The target was a DUF3168 domain-containing protein from Corynebacterium.

Target sequence: MTPTYGTLREDLARHLASNGLAQWAPTGIYKKFTPPAVYLGVLPDEAGPSIGLAVYHFGTEDTVQQDTGTPRIRVQLRIKGTRDPRYASRIADDVYQLLHERTNYQLDNGVSVLRSARVLTYEERDEASVYHRVESYEFVVNPN

Starting binder: NSFRHDPEERTFYFTFRGKKFKAKYVGKDKEGRYVYDVYPLDKASKREVRAFLRWARRLLPMAVFRYKQ

All structures and outcomes here were computed predictions of the interface, and none was measured experimentally.

When M62F was made, the binder's predicted affinity was essentially preserved. Met62, in a binder loop, lay against the target's Ala54 and Gln76. The phenylalanine ring kept both contacts and also reached Val42, but without a clear benefit, so the starting design remained the reference.

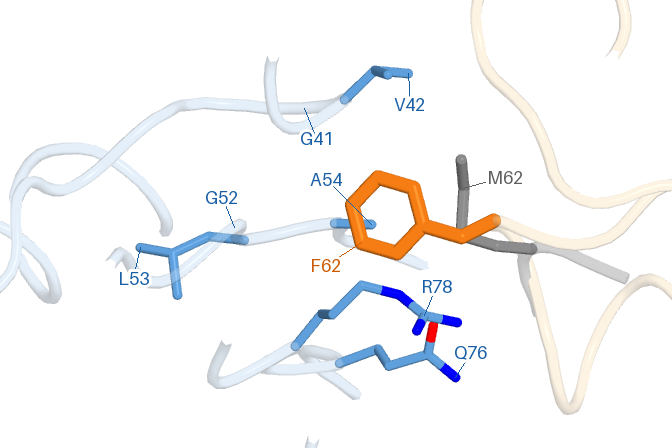
M62F is shown near the target's Val42, Ala54 and Gln76, with the old side chain gray, the new one orange and target residues blue. Each close-up shows one of several predicted models, with close polar atoms joined by dashes; the text goes by what most predictions agree on, which may be fewer bonds.

Next came P61L, and the computed verdict was neutral. In the same loop, Pro61 touched the target's Tyr56 and Gln76. Leucine added Arg74, Val75 and a backbone hydrogen bond to Gln76. The extra contacts did not translate into a gain, and proline stayed.

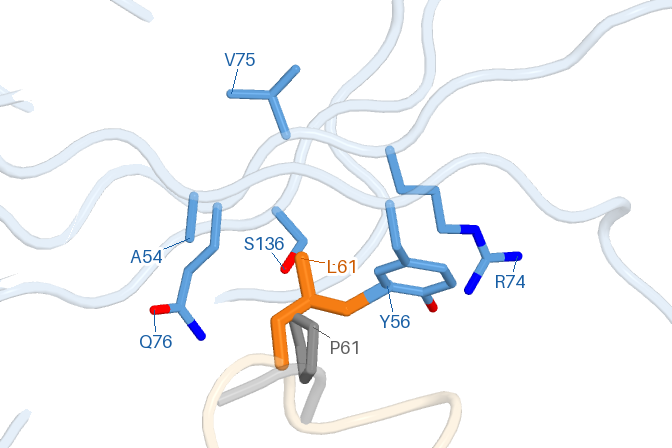
P61L is shown with the target's Tyr56, Arg74, Val75 and Gln76.

F12V+Y34D was then examined, and predicted binding was diminished. Phe12, on the binder's second strand, had rested on the target's Tyr122, while Tyr34, on its fourth, had packed against and hydrogen-bonded to Arg78. The variant could not be docked with confidence. Removing two aromatic rings may have left too little contact surface, but their separate effects were unknown.

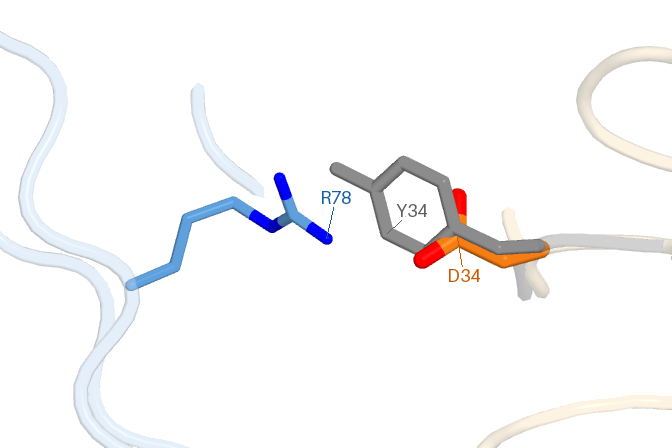
Y34D is shown beside the target's Arg78, with the variant laid onto the earlier design's pose.

With Y34R alone, predicted affinity climbed sharply. Arginine gave up the hydrogen bond to the target's Arg78 but still lay against it, despite their like charges, and formed a salt bridge with Glu124. The binder's Arg10 lost its own bridge to Glu124 and instead met the Asp126 backbone and Glu127, close to Arg125. The binder's Pro7 lost a backbone hydrogen bond to Arg125. Position 34 was apparently a good place from which to pair a positive charge with Glu124, and this variant became the reference.

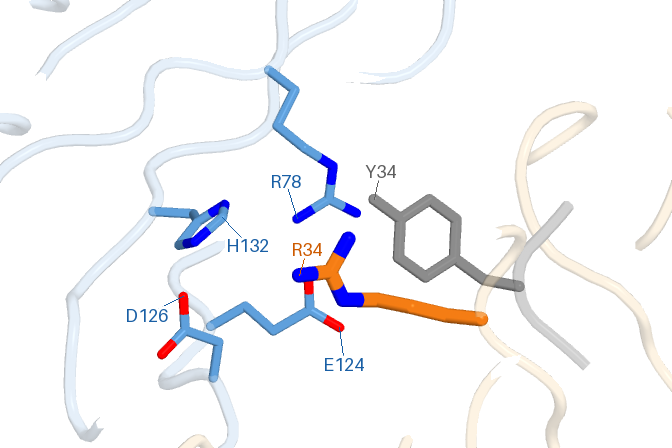
Y34R is shown with the target's Arg78, Glu124 and Asp126.

For P7A, the prediction was a draw. Pro7, in the loop after the binder's first strand, touched the target's Glu124, and alanine touched both Glu123 and Glu124. The proline ring seemed dispensable, but the reference was unchanged.

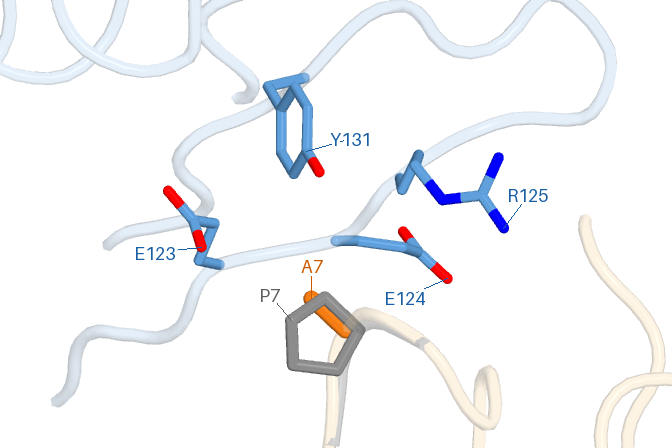
P7A is shown with the target's Glu123, Glu124 and Arg125.

E8R left modelled binding largely unaffected. Glu8, in the same loop, had made a salt bridge with the target's Arg125 and a hydrogen bond to Tyr131, whereas arginine found no lasting partner. Those bonds may have been worth little, as is common where water competes for polar groups. Glutamate was retained.

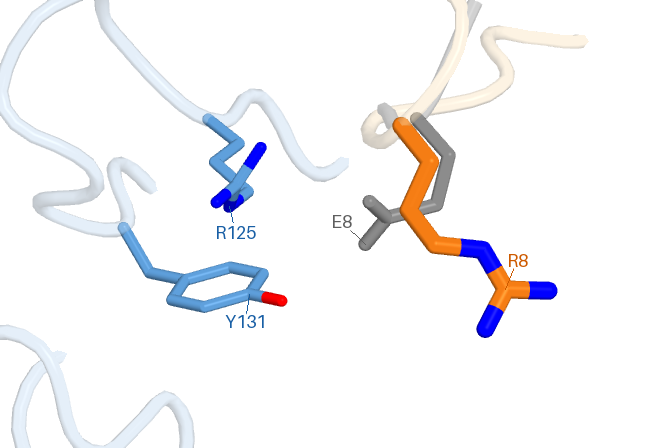
E8R is shown with the target's Arg125 and Tyr131.

When E8Y+Y36K was made, predicted affinity fell steeply. Tyrosine at position 8 merely leaned on the target's Arg125. On the binder's fourth strand, Tyr36 had hydrogen-bonded to Glu124, which lysine only grazed despite its complementary charge. The binder's Phe3 also lost Tyr122, and Arg10 lost Glu127, though Pro7 gained Glu123 and Arg58 a salt bridge with Glu61. Since position 8 had tolerated a charge reversal, suspicion fell on Y36K, but it was not tested alone.

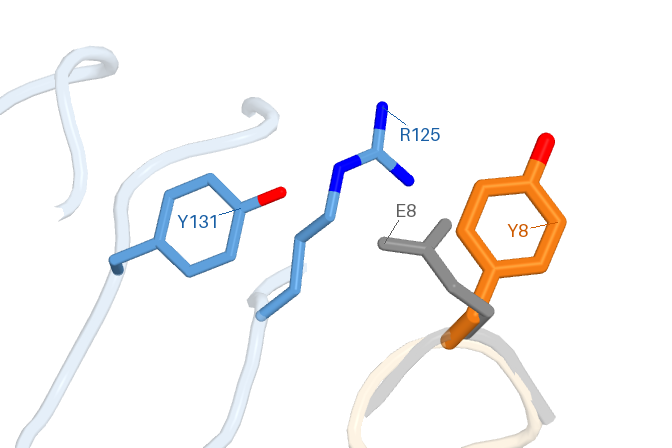
E8Y is shown with the target's Arg125 and Tyr131.

The computed verdict on E8D+L59F was a loss. The shorter aspartate kept the salt bridge with the target's Arg125 but missed Tyr131. Leu59, in the binder's helix, had packed against Leu120 and made a backbone hydrogen bond to Tyr56; phenylalanine kept only the packing. The binder's Arg10 also left Glu127. The larger ring may have fitted poorly, though either mutation could have contributed.

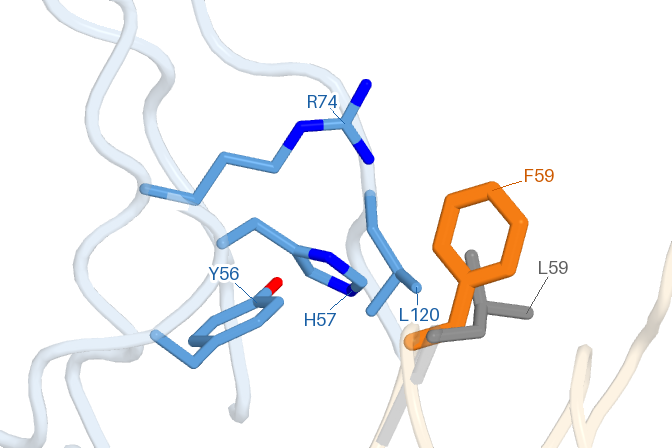
L59F is shown with the target's Tyr56 and Leu120.

H5S+M62F was examined next, and predicted binding was enhanced. On the binder's first strand, serine kept histidine's contact with the target's Tyr122 and its hydrogen bond to the Glu123 backbone, while releasing Glu124. Phe62 added Tyr56 to the contacts with Ala54 and Gln76. The binder's Pro7 gained Glu123, Tyr131 and a backbone hydrogen bond to Arg125, while Arg10 lost Glu127. A smaller residue at position 5 may have let that loop settle closer. However, M62F had been neutral only in the starting background, so neither mutation could be credited alone. Both joined Y34R in the reference.

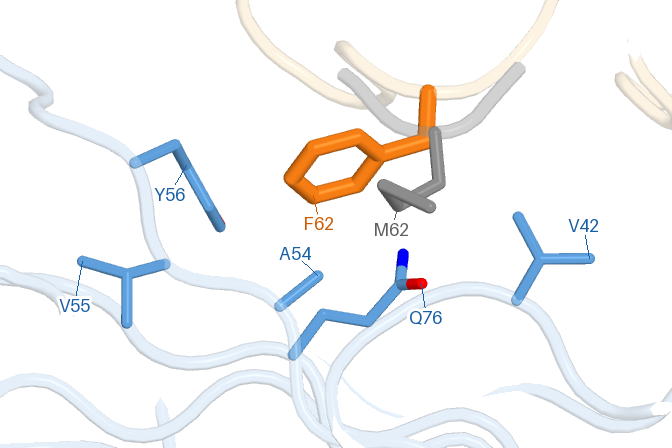
M62F is shown with the target's Ala54, Tyr56 and Gln76.

With F12I+Y36F, predicted affinity slipped. The binder's Phe12 had covered the target's Tyr122 and Glu124, whereas isoleucine scarcely reached Tyr122. Phenylalanine at position 36 lacked the hydroxyl that had bonded to Glu124. Either loss could have explained the decline.

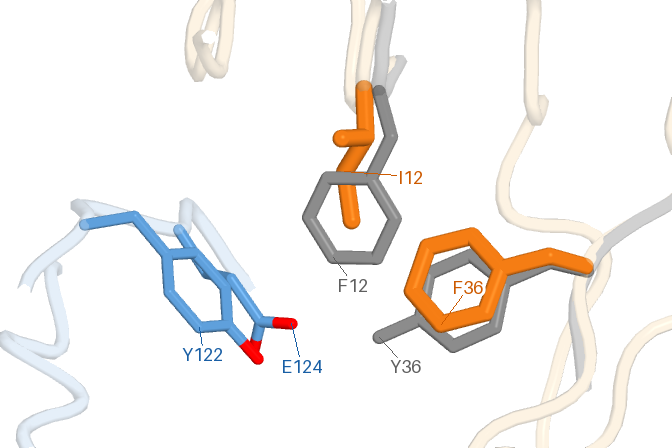
F12I+Y36F is shown with the target's Tyr122 and Glu124.

Y36V by itself was also computed as a loss. Valine, short and nonpolar, made no persistent contact with the target. Lysine, phenylalanine and valine had now all failed to keep the hydrogen bond to the target's Glu124, suggesting that both the reach and the hydroxyl of tyrosine mattered.

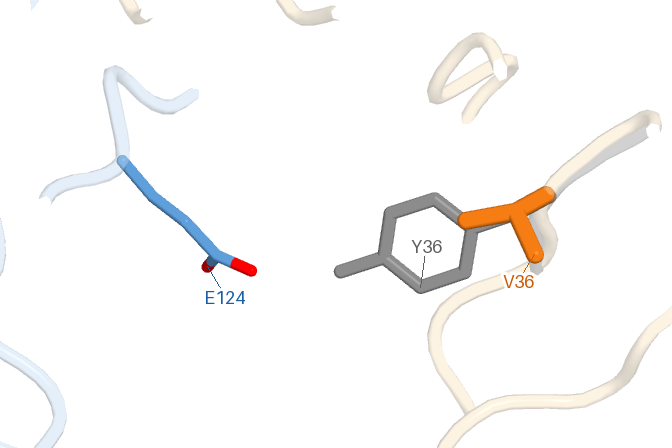
Y36V is shown with the target's Glu124.

R34H+R58I greatly diminished modelled binding. Histidine lay against the target's Arg78 but made no salt bridge with Glu124. In the binder's helix, isoleucine touched the target's Gly59 where Arg58 had covered Phe58. The binder's Arg10 also traded its hydrogen bond to the Arg125 backbone for simple packing. Losing the bridge was a plausible cause, given the earlier gain from Y34R, but R58I may have shared the blame.

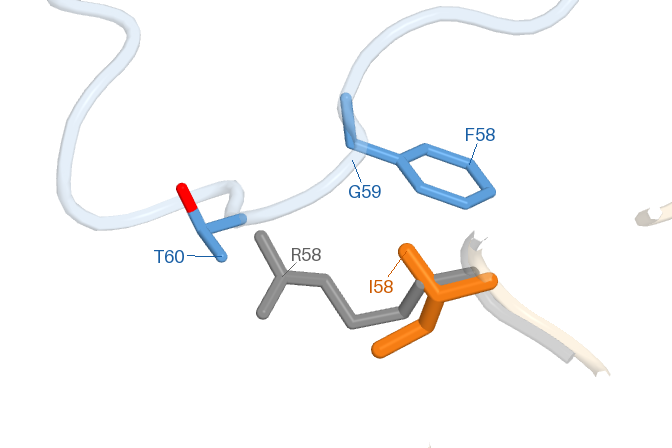
R58I is shown with the target's Phe58 and Gly59.

When R10W was made, predicted affinity dropped. Arg10, on the binder's second strand, had hydrogen-bonded to the backbone of the target's Arg125 and Asp126, and tryptophan only packed against them. The binder's Glu8 lost a backbone hydrogen bond to Arg125, although Arg34 gained one and packed against Glu124. This stretch of the target seemed to favor hydrogen-bond donors over bulk, even at the price of a nearby like charge.

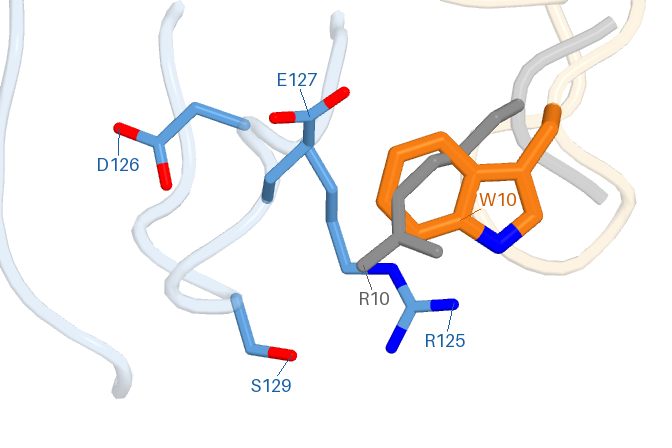
R10W is shown with the target's Arg125, Asp126 and Glu127.

For L59A+F62A, the computed verdict was a heavy loss. Alanine at position 59 only brushed the target's Leu120 and Phe58. At position 62 it left Ala54 and Tyr56, keeping faint contact with Gln76, Arg78 and Tyr122. The binder's Arg34 gained packing on Glu124 and a hydrogen bond to the Arg125 backbone, but that probably could not repay the hydrophobic surface lost across the two sites.

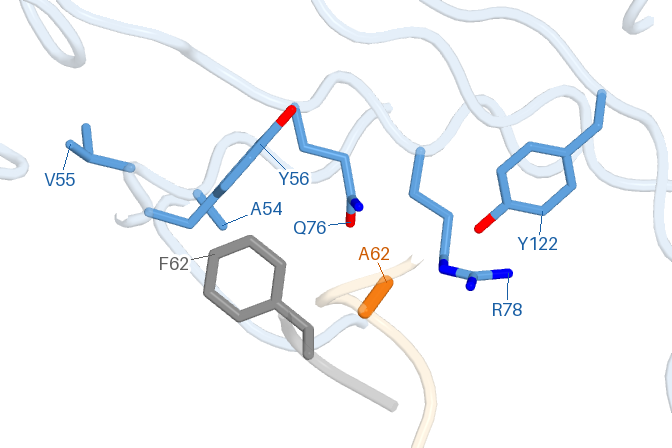
F62A is shown with the target's Ala54, Tyr56, Gln76, Arg78 and Tyr122.

S5I+F62M was examined, and predicted binding was much weakened. Isoleucine touched the target's Tyr122 and Glu124 but could not make the side-chain hydrogen bond to the Glu123 backbone. Methionine kept Ala54 and reached Val42, while leaving Tyr56 and Gln76. The binder's Pro7 lost Tyr131 and altered its bonding to Arg125, Glu8 lost its backbone bond to Arg125, and Leu60 gained Leu120. Methionine had served in earlier references, which hinted that position 5 needed a polar group, though the pair left this unproven.

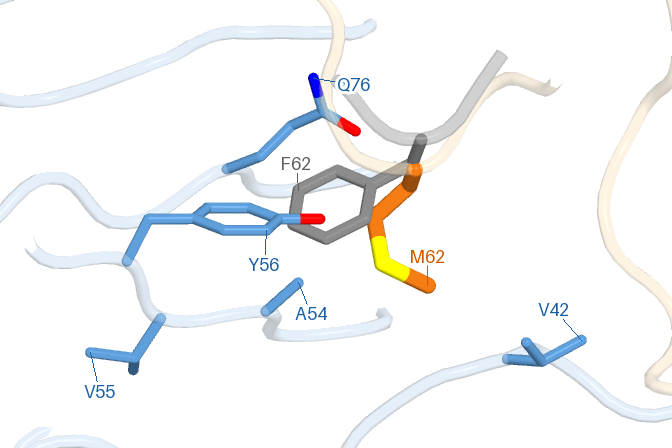
F62M is shown with the target's Val42, Ala54, Tyr56 and Gln76.

With F3Y, predicted affinity declined. Phe3, on the binder's first strand, had spanned the target's Leu120 and Tyr122. Tyrosine kept Leu120 and hydrogen-bonded to the Thr121 backbone, but left Tyr122, while the binder's Phe12 lost Glu124. The new bond apparently did not make up for the lost packing.

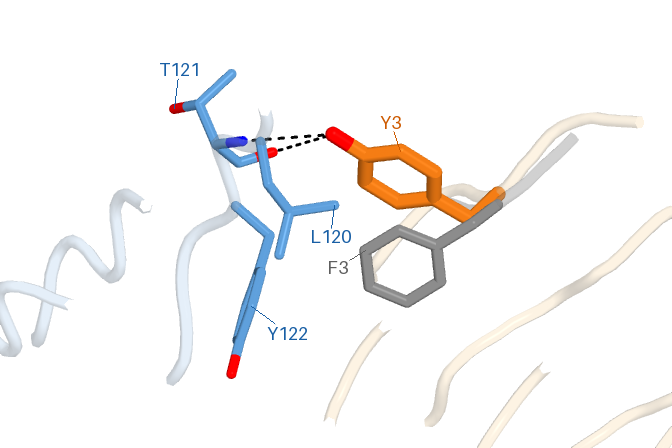
F3Y is shown with the target's Leu120, Thr121 and Tyr122.

K28E was computed as a loss. Lys28, on the binder's third strand, had formed a salt bridge with the target's Asp45. Glutamate held no stable contact, presumably because the reversal replaced attraction with repulsion. Added packing between the binder's Arg34 and the target's Glu124 did not compensate.

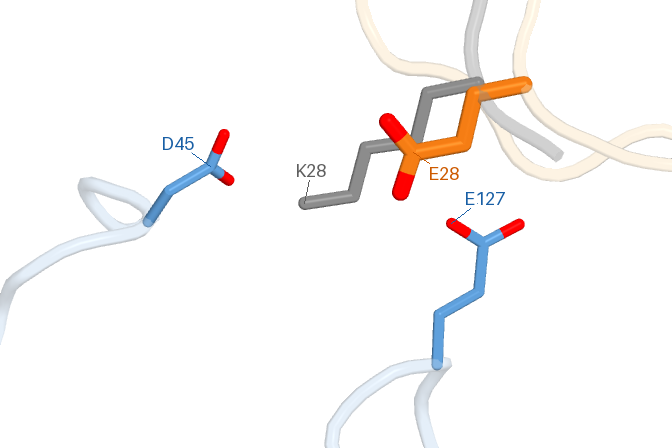
K28E is shown with the target's Asp45 and Glu127.

F3I diminished predicted binding. Isoleucine lost the target's Tyr122 and hardly reached Leu120, although the binder's Leu59 gained Phe58. Both replacements of Phe3 had given up Tyr122, suggesting that a plain aromatic ring best spanned this patch.

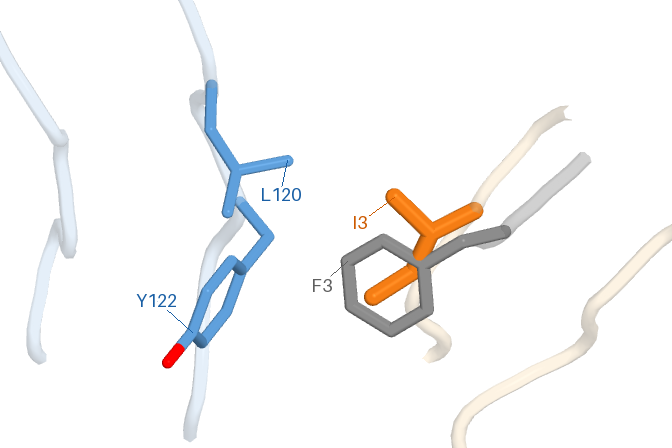
F3I is shown with the target's Leu120 and Tyr122.

The best design overall carried H5S+Y34R+M62F. It had a confidently modelled interface and was predicted to bind far better than the starting design.

Final binder: NSFRSDPEERTFYFTFRGKKFKAKYVGKDKEGRRVYDVYPLDKASKREVRAFLRWARRLLPFAVFRYKQ

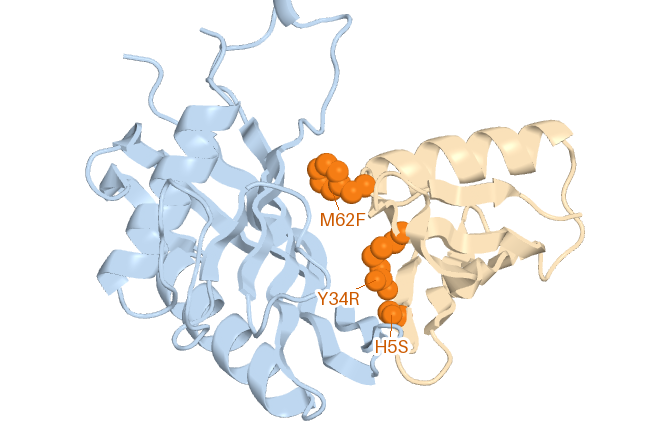
The final complex is shown with the target pale blue, the binder pale orange and the side chains that differ from the start as orange spheres.

The predictions favored a binder that met the target's Glu124 with both a salt bridge from Arg34 and a hydrogen bond from Tyr36. They also favored hydrophobic cover of the target's Leu120 and Tyr122, supplied by Phe3 and probably by Phe12 and Leu59, with a large nonpolar side chain at position 62 over Ala54 and Gln76. Around these, they preferred the binder's Arg10 bonding to the backbone of the target's Arg125 and Asp126, Lys28 facing the target's Asp45, and, less certainly, a small polar residue at position 5 for the Glu123 backbone.

Binder positions 7, 8 and 61 tolerated the single mutations tried. The changes to avoid, on these predictions, were shrinking the hydrophobic anchors, trading well-placed hydrogen-bond donors for nonpolar bulk, and putting a negative charge opposite the target's Asp45.